Q: Which surface of the target does the binder cover?

A: The target is a Dabb family protein from Trebonia sp., and the antibody Fv covers a patch of helices, neighbouring loops and a short stretch of strand. All structures and binding outcomes here are computational estimates, and none has been measured.

Q: The target sequence is: MIRHTVLFKWAADATDEQKQTAATEVAKLPSIVPSIRAFASGPDAGFAERNSDFAVTADFDDEAGYFAYRDDPAHREIVQRYITPIAAQRAAVQYEF

The starting antibody is: VH: EVQLQQSGAELVRPGASVKLSCTASGFTITDEEMHWVKQRPEQGLEWIGRIIPKFGSTRYAPKFQDKATITADTSSNTAYLQLSSLTSEDTAVYYCTRLFYPKGGDGDYWGQGTTLTVSS VL: DIQMTQTTSSLSASLGDRVTISCRASQDIDGNLNWYQQKPDGTVKLLIYYAKYLASGVPSRFSGSGSGTDYSLTISNLEQEDIATYFCQQQYLKYITFGGGTKVEIK

Structure prediction before any mutation:
Amino acid sequence: MIRHTVLFKWAADATDEQKQTAATEVAKLPSIVPSIRAFASGPDAGFAERNSDFAVTADFDDEAGYFAYRDDPAHREIVQRYITPIAAQRAAVQYEF
Amino acid sequence: EVQLQQSGAELVRPGASVKLSCTASGFTITDEEMHWVKQRPEQGLEWIGRIIPKFGSTRYAPKFQDKATITADTSSNTAYLQLSSLTSEDTAVYYCTRLFYPKGGDGDYWGQGTTLTVSS
Amino acid sequence: DIQMTQTTSSLSASLGDRVTISCRASQDIDGNLNWYQQKPDGTVKLLIYYAKYLASGVPSRFSGSGSGTDYSLTISNLEQEDIATYFCQQQYLKYITFGGGTKVEIK
């Protein structure tokens, strides 16, 4: 299986409403993208100062499932509409497990 | 049918200000990103900034931070670009545009452009 | 800021030619690249989104490719209506930037 994890730091000018909307819309992805086998997302809990602000974890059967998710037009629209406007930094990893 | 109708050509003097308008039909701008783009003669496209009216959220390219003010009036479904302290470098065509959204399958939408001439 | 570079500012080609236009980002943009066509009358249209997908109503002779920092637009069979300036545009993070444009002319 493949696990995709992505972390975002929000821009300083992102509003709380924008951050909440992004979280809500991202949470729809498992019902939208068929190749997702497991999914979790949420804001940072605030345990450390240097943490990123928001995380997404998604699991796929294989590499093909990950690329189908990455390139899915509905997924791309959610990213472009709700993530891109407020994201300052992005870091990601995909690993086998 | 989506349209972005921009205000007419402007001839203004250096040092003045101008406010350009862009009225949408076929969609409501409240939840959209409304963008402004500048094109000087024989030059490329320059992104000025955008507004998301639902949040009152604006962002400007660094070059335009002190030149441009983007606003919106959701009751008239209109976005505005105000340019201040005009110089000859502000002579350009200004486009408003709504960003493309892949899921919708629709292309992008651009206004027809507004020609601004700053002349002494 | 992510800078977009189109090193070729203009090119001339014959009808029927295959034309390739290059675009380079100053950093990895993870395929978040669009291609726009601006006709001589000023009309702007999206051709390609997310590096490789055709926008609605765009002829199949247009194609996009690339990843990371290097991207290209190909016109497989140049037609008279393809006389235009072509811009790449990135939308990876909070700022949008355009390439300088590549003007395509018929020889």

With each chain numbered sequentially, does heavy-chain Ser57Tyr help or hurt?

A: It is predicted to hurt badly. The serine hydrogen-bonds to target Gln18, while the tyrosine candidate cannot be placed reliably. A bulky ring may suit this spot poorly, but there are no new contacts to confirm that. The starting antibody remains the template, the best design so far.

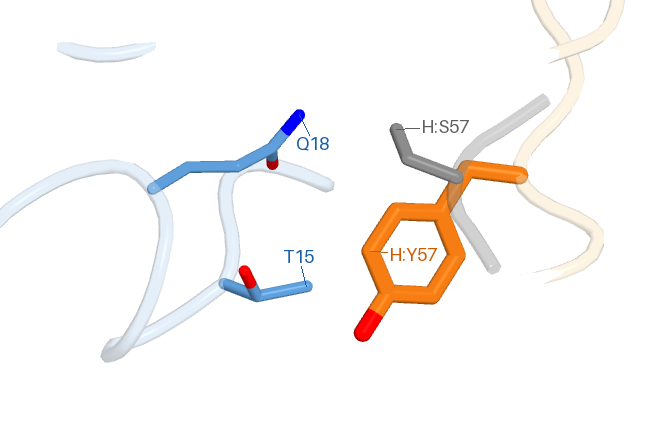
Heavy-chain Ser57Tyr is shown with target Thr15 and Gln18, with the old side chain gray, the new one orange and target residues blue. These views use one predicted model apiece and draw its polar contacts as dashes; the text goes by what most predictions agree on, which may be fewer bonds.

Q: Is binding preserved, improved or reduced following heavy-chain Arg59Tyr?

A: Greatly improved, in the prediction. Arginine forms a salt bridge with target Asp13 and a hydrogen bond to the backbone of target Pro85. Tyrosine instead rests against Asp13, while heavy-chain Arg50 and Ile52 gain packing on Pro85 and light-chain Tyr50 meets target Arg70. A closer overall fit may outweigh the lost charge pair. This becomes the template.

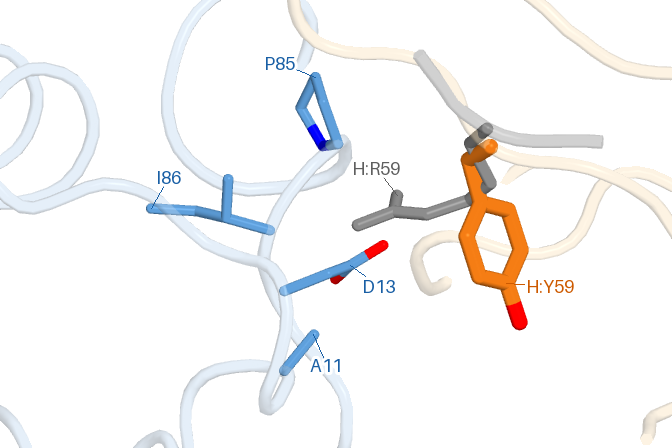
Heavy-chain Arg59Tyr is shown with target Asp13 and Pro85.

Q: Is the candidate with heavy-chain Gly104Arg/light-chain Tyr53His predicted to be the better binder?

A: Yes, predicted better. Arginine keeps glycine's backbone hydrogen bond to target Glu77, though it brings positive charge near target Arg81. Histidine, like tyrosine, touches and hydrogen-bonds to target Asp71. Salt bridges to target Arg81 and Arg90 disappear, so the contacts do not explain the gain. Both swaps carry forward, with neither credited alone.

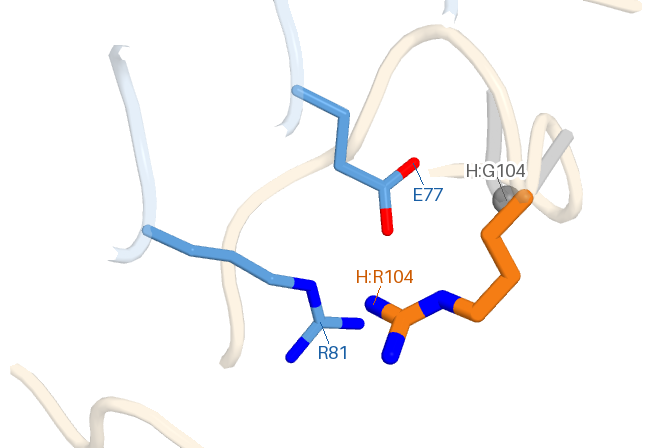
Heavy-chain Gly104Arg is shown with target Glu77 and Arg81.

Q: How does heavy-chain Ile52Val affect affinity?

A: Predicted affinity decreases. This CDR-H2 isoleucine leans on target Pro85, whereas valine makes no lasting contact, and heavy-chain Tyr59 loses its packing against target Asp13. Being one carbon shorter probably leaves valine out of reach of the proline ring. Isoleucine stays.

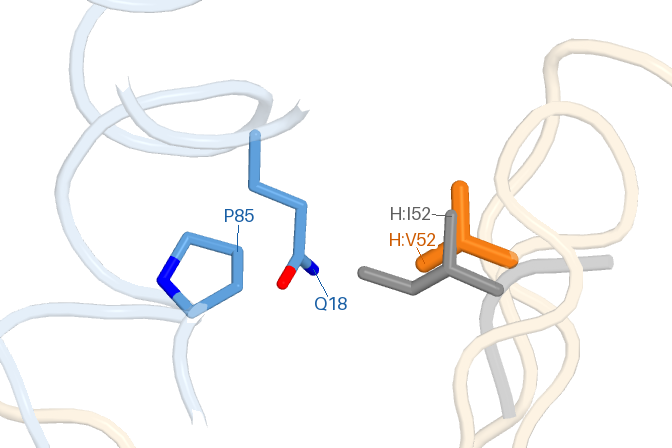
Heavy-chain Ile52Val is shown with target Gln18 and Pro85.

Q: Does heavy-chain Ser57Tyr/light-chain Tyr92Leu help or hurt?

A: It hurts predicted binding. The new tyrosine trades serine's hydrogen bond with target Gln18 for packing there and a bond to target Glu17, but heavy-chain Arg50 and Ile52 lose contacts with target Pro85. In CDR-L3, leucine only grazes target Thr84 and Arg90, where the old ring lies against Arg90. Either swap could be responsible, and neither is kept.

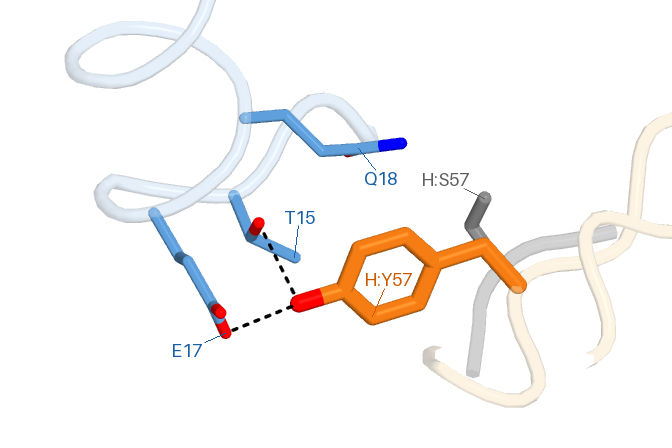
Heavy-chain Ser57Tyr is shown with target Glu17 and Gln18.

Q: Is binding preserved, improved or reduced with heavy-chain Tyr59Lys?

A: Reduced, by the prediction. In the current template, tyrosine both packs against and hydrogen-bonds to target Asp13 and Pro85. Lysine offers only a salt bridge to Asp13, and light-chain Lys94 loses its own bridge to that residue. Charge alone seems a poor substitute for touching both target loops, so the template stands.

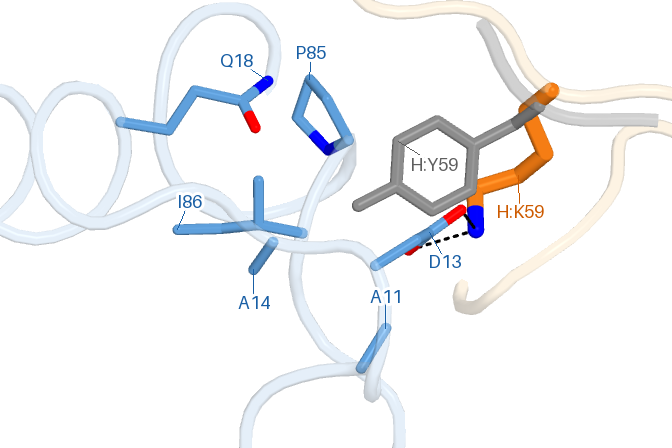
Heavy-chain Tyr59Lys is shown with target Asp13 and Pro85.

Q: Is heavy-chain Arg104Ser/light-chain Lys94Ala expected to bind better?

A: No, predicted worse. Serine loses arginine's backbone hydrogen bond to target Glu77. Alanine retains the backbone pairing with target Thr84 and Ala87 and touches target Pro85 and Ile86, but gives up lysine's salt bridge to target Asp13. Polar losses at either site may matter, and both swaps are dropped.

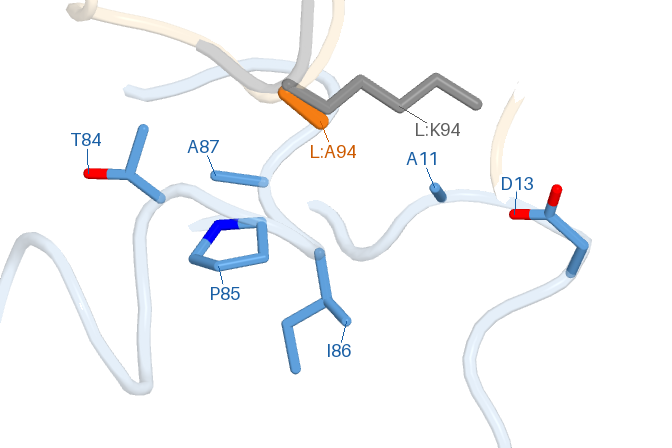
Light-chain Lys94Ala is shown with target Asp13, Thr84, Pro85 and Ala87.

Q: What happens to affinity with heavy-chain Ser57Tyr/Arg104Ser plus light-chain Asn32Tyr?

A: Computed affinity falls sharply. Light-chain Tyr32 replaces a hydrogen bond to target Arg76 with packing across target Arg76, Val79 and Gln80. Heavy-chain Tyr57 likewise touches target Gln18 without serine's bond, and heavy-chain Ser104 loses hold of target Glu77. The added ring contacts apparently fail to repay the lost hydrogen bonds, though blame cannot be divided. The template is unchanged.

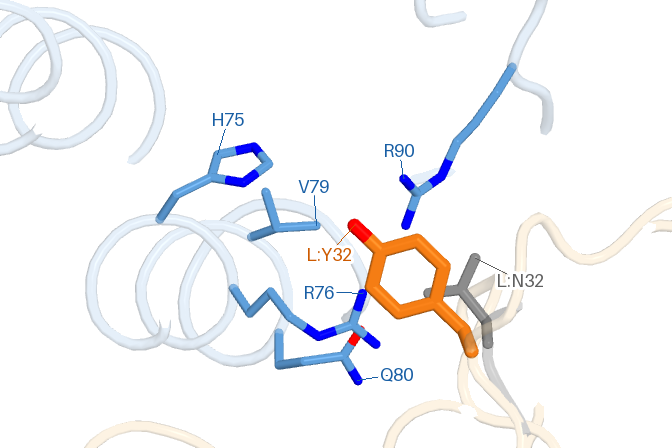
Light-chain Asn32Tyr is shown with target Arg76, Val79 and Gln80.

Q: Does light-chain Tyr92Lys help or hurt?

A: It is predicted to hurt severely. Tyrosine lies against target Arg90, and the lysine candidate has no dependable pose. Aromatic rings pair well with arginine's flat, positive end, whereas lysine could repel it, although that is only an inference. Tyrosine stays.

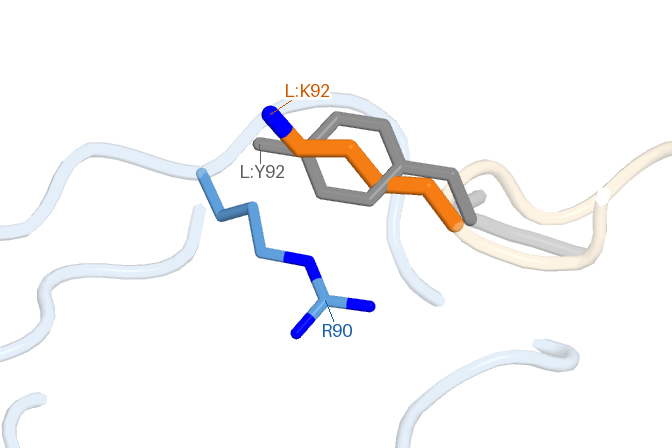
Light-chain Tyr92Lys, laid onto the template's pose, is shown with target Arg90.

Q: Is binding preserved, improved or reduced following heavy-chain Arg104Ser/light-chain Tyr92Leu?

A: Modelled binding is reduced. Serine keeps the backbone bond to target Glu77 and adds one from its side chain, while leucine leaves target Arg90 and merely brushes target Thr84. Salt bridges to target Arg81 and Arg90 return without rescuing the candidate. The missing ring is a plausible cause, though it is not isolated here. Neither swap is kept.

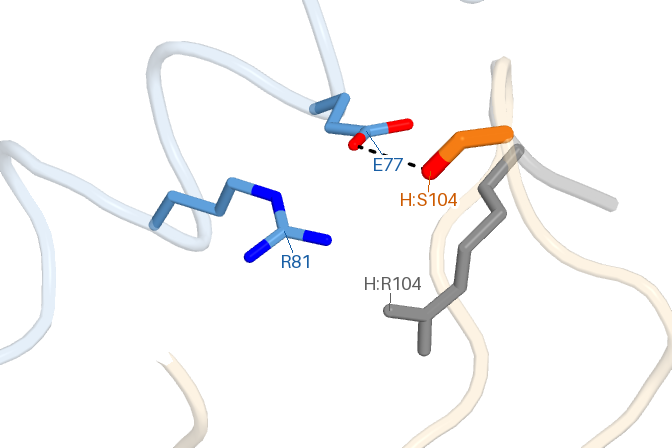
Heavy-chain Arg104Ser is shown with target Glu77 and Arg81.

Q: Is heavy-chain Ser57Gly/Tyr59Ser/Tyr101Val predicted to beat the template?

A: No, predicted worse. Glycine loses the bond to target Gln18, and serine scarcely reaches target Asp13 and Pro85. Valine, in CDR-H3, still meets target Glu77 and Arg81 but misses target Gln80, and the loop's backbone bonds to Glu77 vanish. Shrinking all three side chains probably loosens the fit, and the template stands.

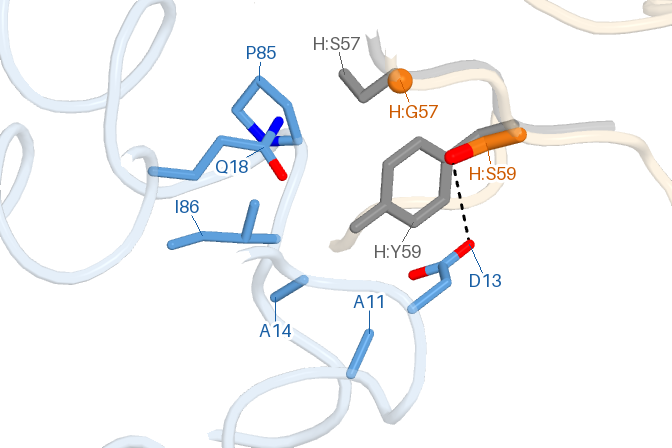
Heavy-chain Ser57Gly/Tyr59Ser is shown with target Asp13, Gln18 and Pro85.

Q: What is the effect of light-chain Tyr92Gly on affinity?

A: Predicted affinity drops steeply. Glycine has no side chain to lay against target Arg90 and only skims target Thr84. Light-chain Asp30 regains its salt bridge to Arg90, evidently without compensating. This lone swap suggests that the ring matters, though glycine may also make the loop more flexible. Tyrosine is retained.

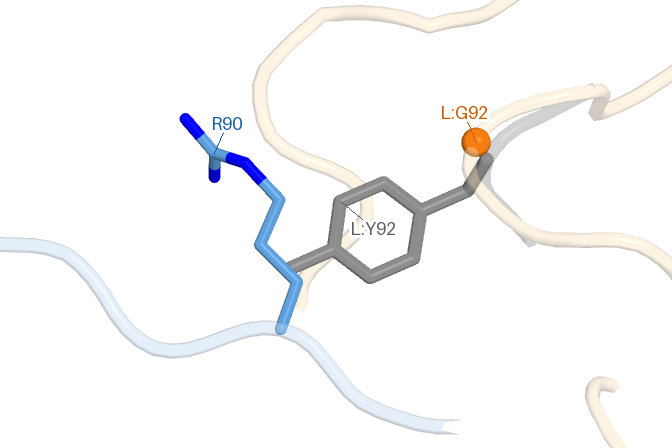
Light-chain Tyr92Gly is shown with target Arg90.

Q: Does heavy-chain Arg50Met with light-chain Tyr92Glu/Lys94Leu help or hurt?

A: It hurts greatly in the prediction. The original residues hold target Pro85, Arg90 and Asp13, respectively, and the candidate cannot be positioned with confidence. Glutamate might seem a natural partner for Arg90, but its own effect cannot be read from this combination. Nothing carries forward.

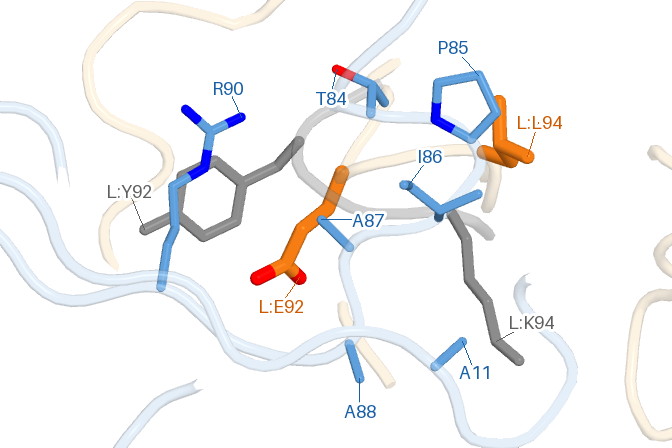
Light-chain Tyr92Glu/Lys94Leu, laid onto the template's pose, is shown with target Ala11, Pro85 and Arg90.

Q: Is binding preserved, improved or reduced by heavy-chain Thr58Ile/Tyr59Arg with light-chain Gln91Asn?

A: Improved, as modelled. Arginine restores a salt bridge to target Asp13 and keeps the bond to the backbone of target Pro85. Isoleucine, like threonine, hardly touches Asp13, and asparagine gives up glutamine's packing on target Gln80. Elsewhere, light-chain Asp30 pairs with target Arg90 and light-chain Lys94 meets target Ala88. Since tyrosine beats arginine in the earlier single swap, the surroundings or the companion swaps probably matter, but the contacts do not settle how. All three enter the template.

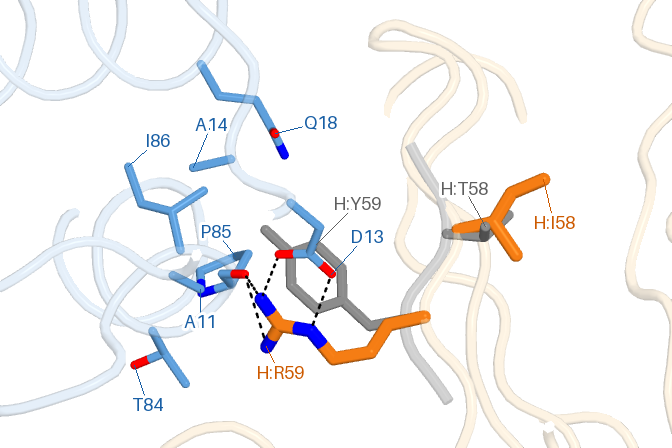
Heavy-chain Thr58Ile/Tyr59Arg is shown with target Asp13 and Pro85.

Q: Is light-chain Asn32Tyr predicted to give a better binder here?

A: No, predicted far worse. This CDR-L1 asparagine now only brushes target Arg76. Tyrosine presses against target Arg76 and Val79, but heavy-chain Pro102 loses target Pro73 and Arg76, and heavy-chain Phe100 loses its backbone bond to target Gln80. The ring may gain its place at the expense of neighbouring contacts. Asparagine stays.

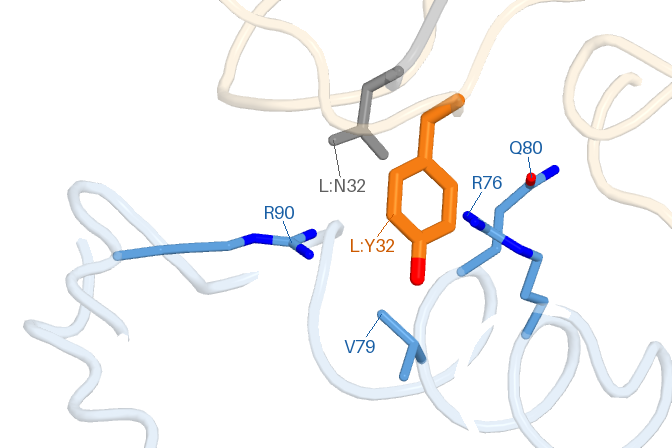
Light-chain Asn32Tyr is shown with target Arg76, Val79 and Gln80.

Q: How does affinity respond to heavy-chain Arg104Ser/light-chain Asn32Tyr?

A: Computed affinity decreases. Serine adds a hydrogen bond to target Glu77 and removes the like charge beside target Arg81. Tyrosine reaches beyond asparagine to bond with target Arg76 and Arg90, while light-chain Asp30 loses its bridge to Arg90. Much of this looks favorable, so the contacts explain the decline poorly. The template is unchanged.

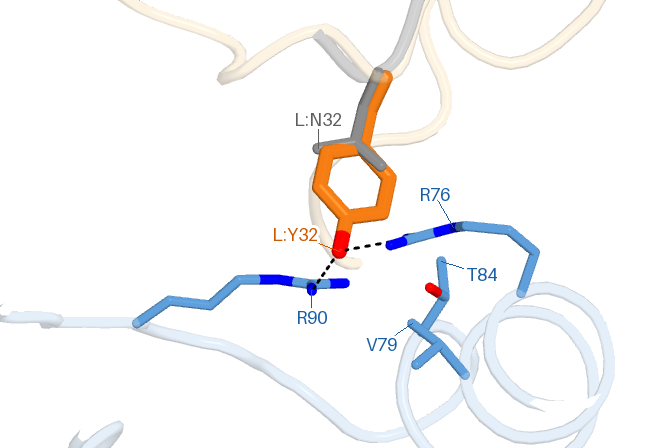
Light-chain Asn32Tyr is shown with target Arg76, Val79 and Arg90.

Q: Which design comes out best overall?

A: The one carrying heavy-chain Thr58Ile/Gly104Arg and light-chain Tyr53His/Gln91Asn, with heavy-chain Arg59 back as it starts. It is predicted to bind far better than the starting antibody, and its interface is modelled with confidence.

Its sequence is: VH: EVQLQQSGAELVRPGASVKLSCTASGFTITDEEMHWVKQRPEQGLEWIGRIIPKFGSIRYAPKFQDKATITADTSSNTAYLQLSSLTSEDTAVYYCTRLFYPKRGDGDYWGQGTTLTVSS VL: DIQMTQTTSSLSASLGDRVTISCRASQDIDGNLNWYQQKPDGTVKLLIYYAKHLASGVPSRFSGSGSGTDYSLTISNLEQEDIATYFCQQNYLKYITFGGGTKVEIK

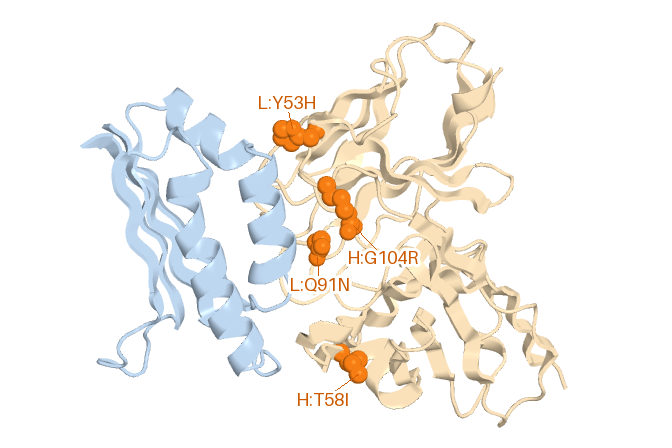
The whole final complex is shown with the target pale blue, the binder pale orange and side chains that differ from the start as orange spheres.

Q: What does this target want from a binder?

A: The predictions favor an aromatic ring at light-chain 92 against target Arg90, and enough hydrophobic reach at heavy-chain 52 to meet target Pro85, whose backbone also bonds to heavy-chain Arg50. Heavy-chain 59 does best spanning target Asp13 and Pro85, with tyrosine or arginine depending on context. Small polar residues are favored at heavy-chain 57, beside target Gln18, and at light-chain 32, beside target Arg76.

Heavy-chain residues 100 to 104 cover the target helix around Glu77 and Gln80 through ring packing and backbone hydrogen bonds. Heavy-chain Arg104 and Ile58 and light-chain His53 and Asn91 are supported only in combination.

The predictions argue against tyrosine at heavy-chain 57 or light-chain 32, shortening heavy-chain Ile52, lysine at heavy-chain 59, and removing the ring of light-chain Tyr92. They also favor judging a new salt bridge or hydrogen bond by what the rest of the interface gives up for it.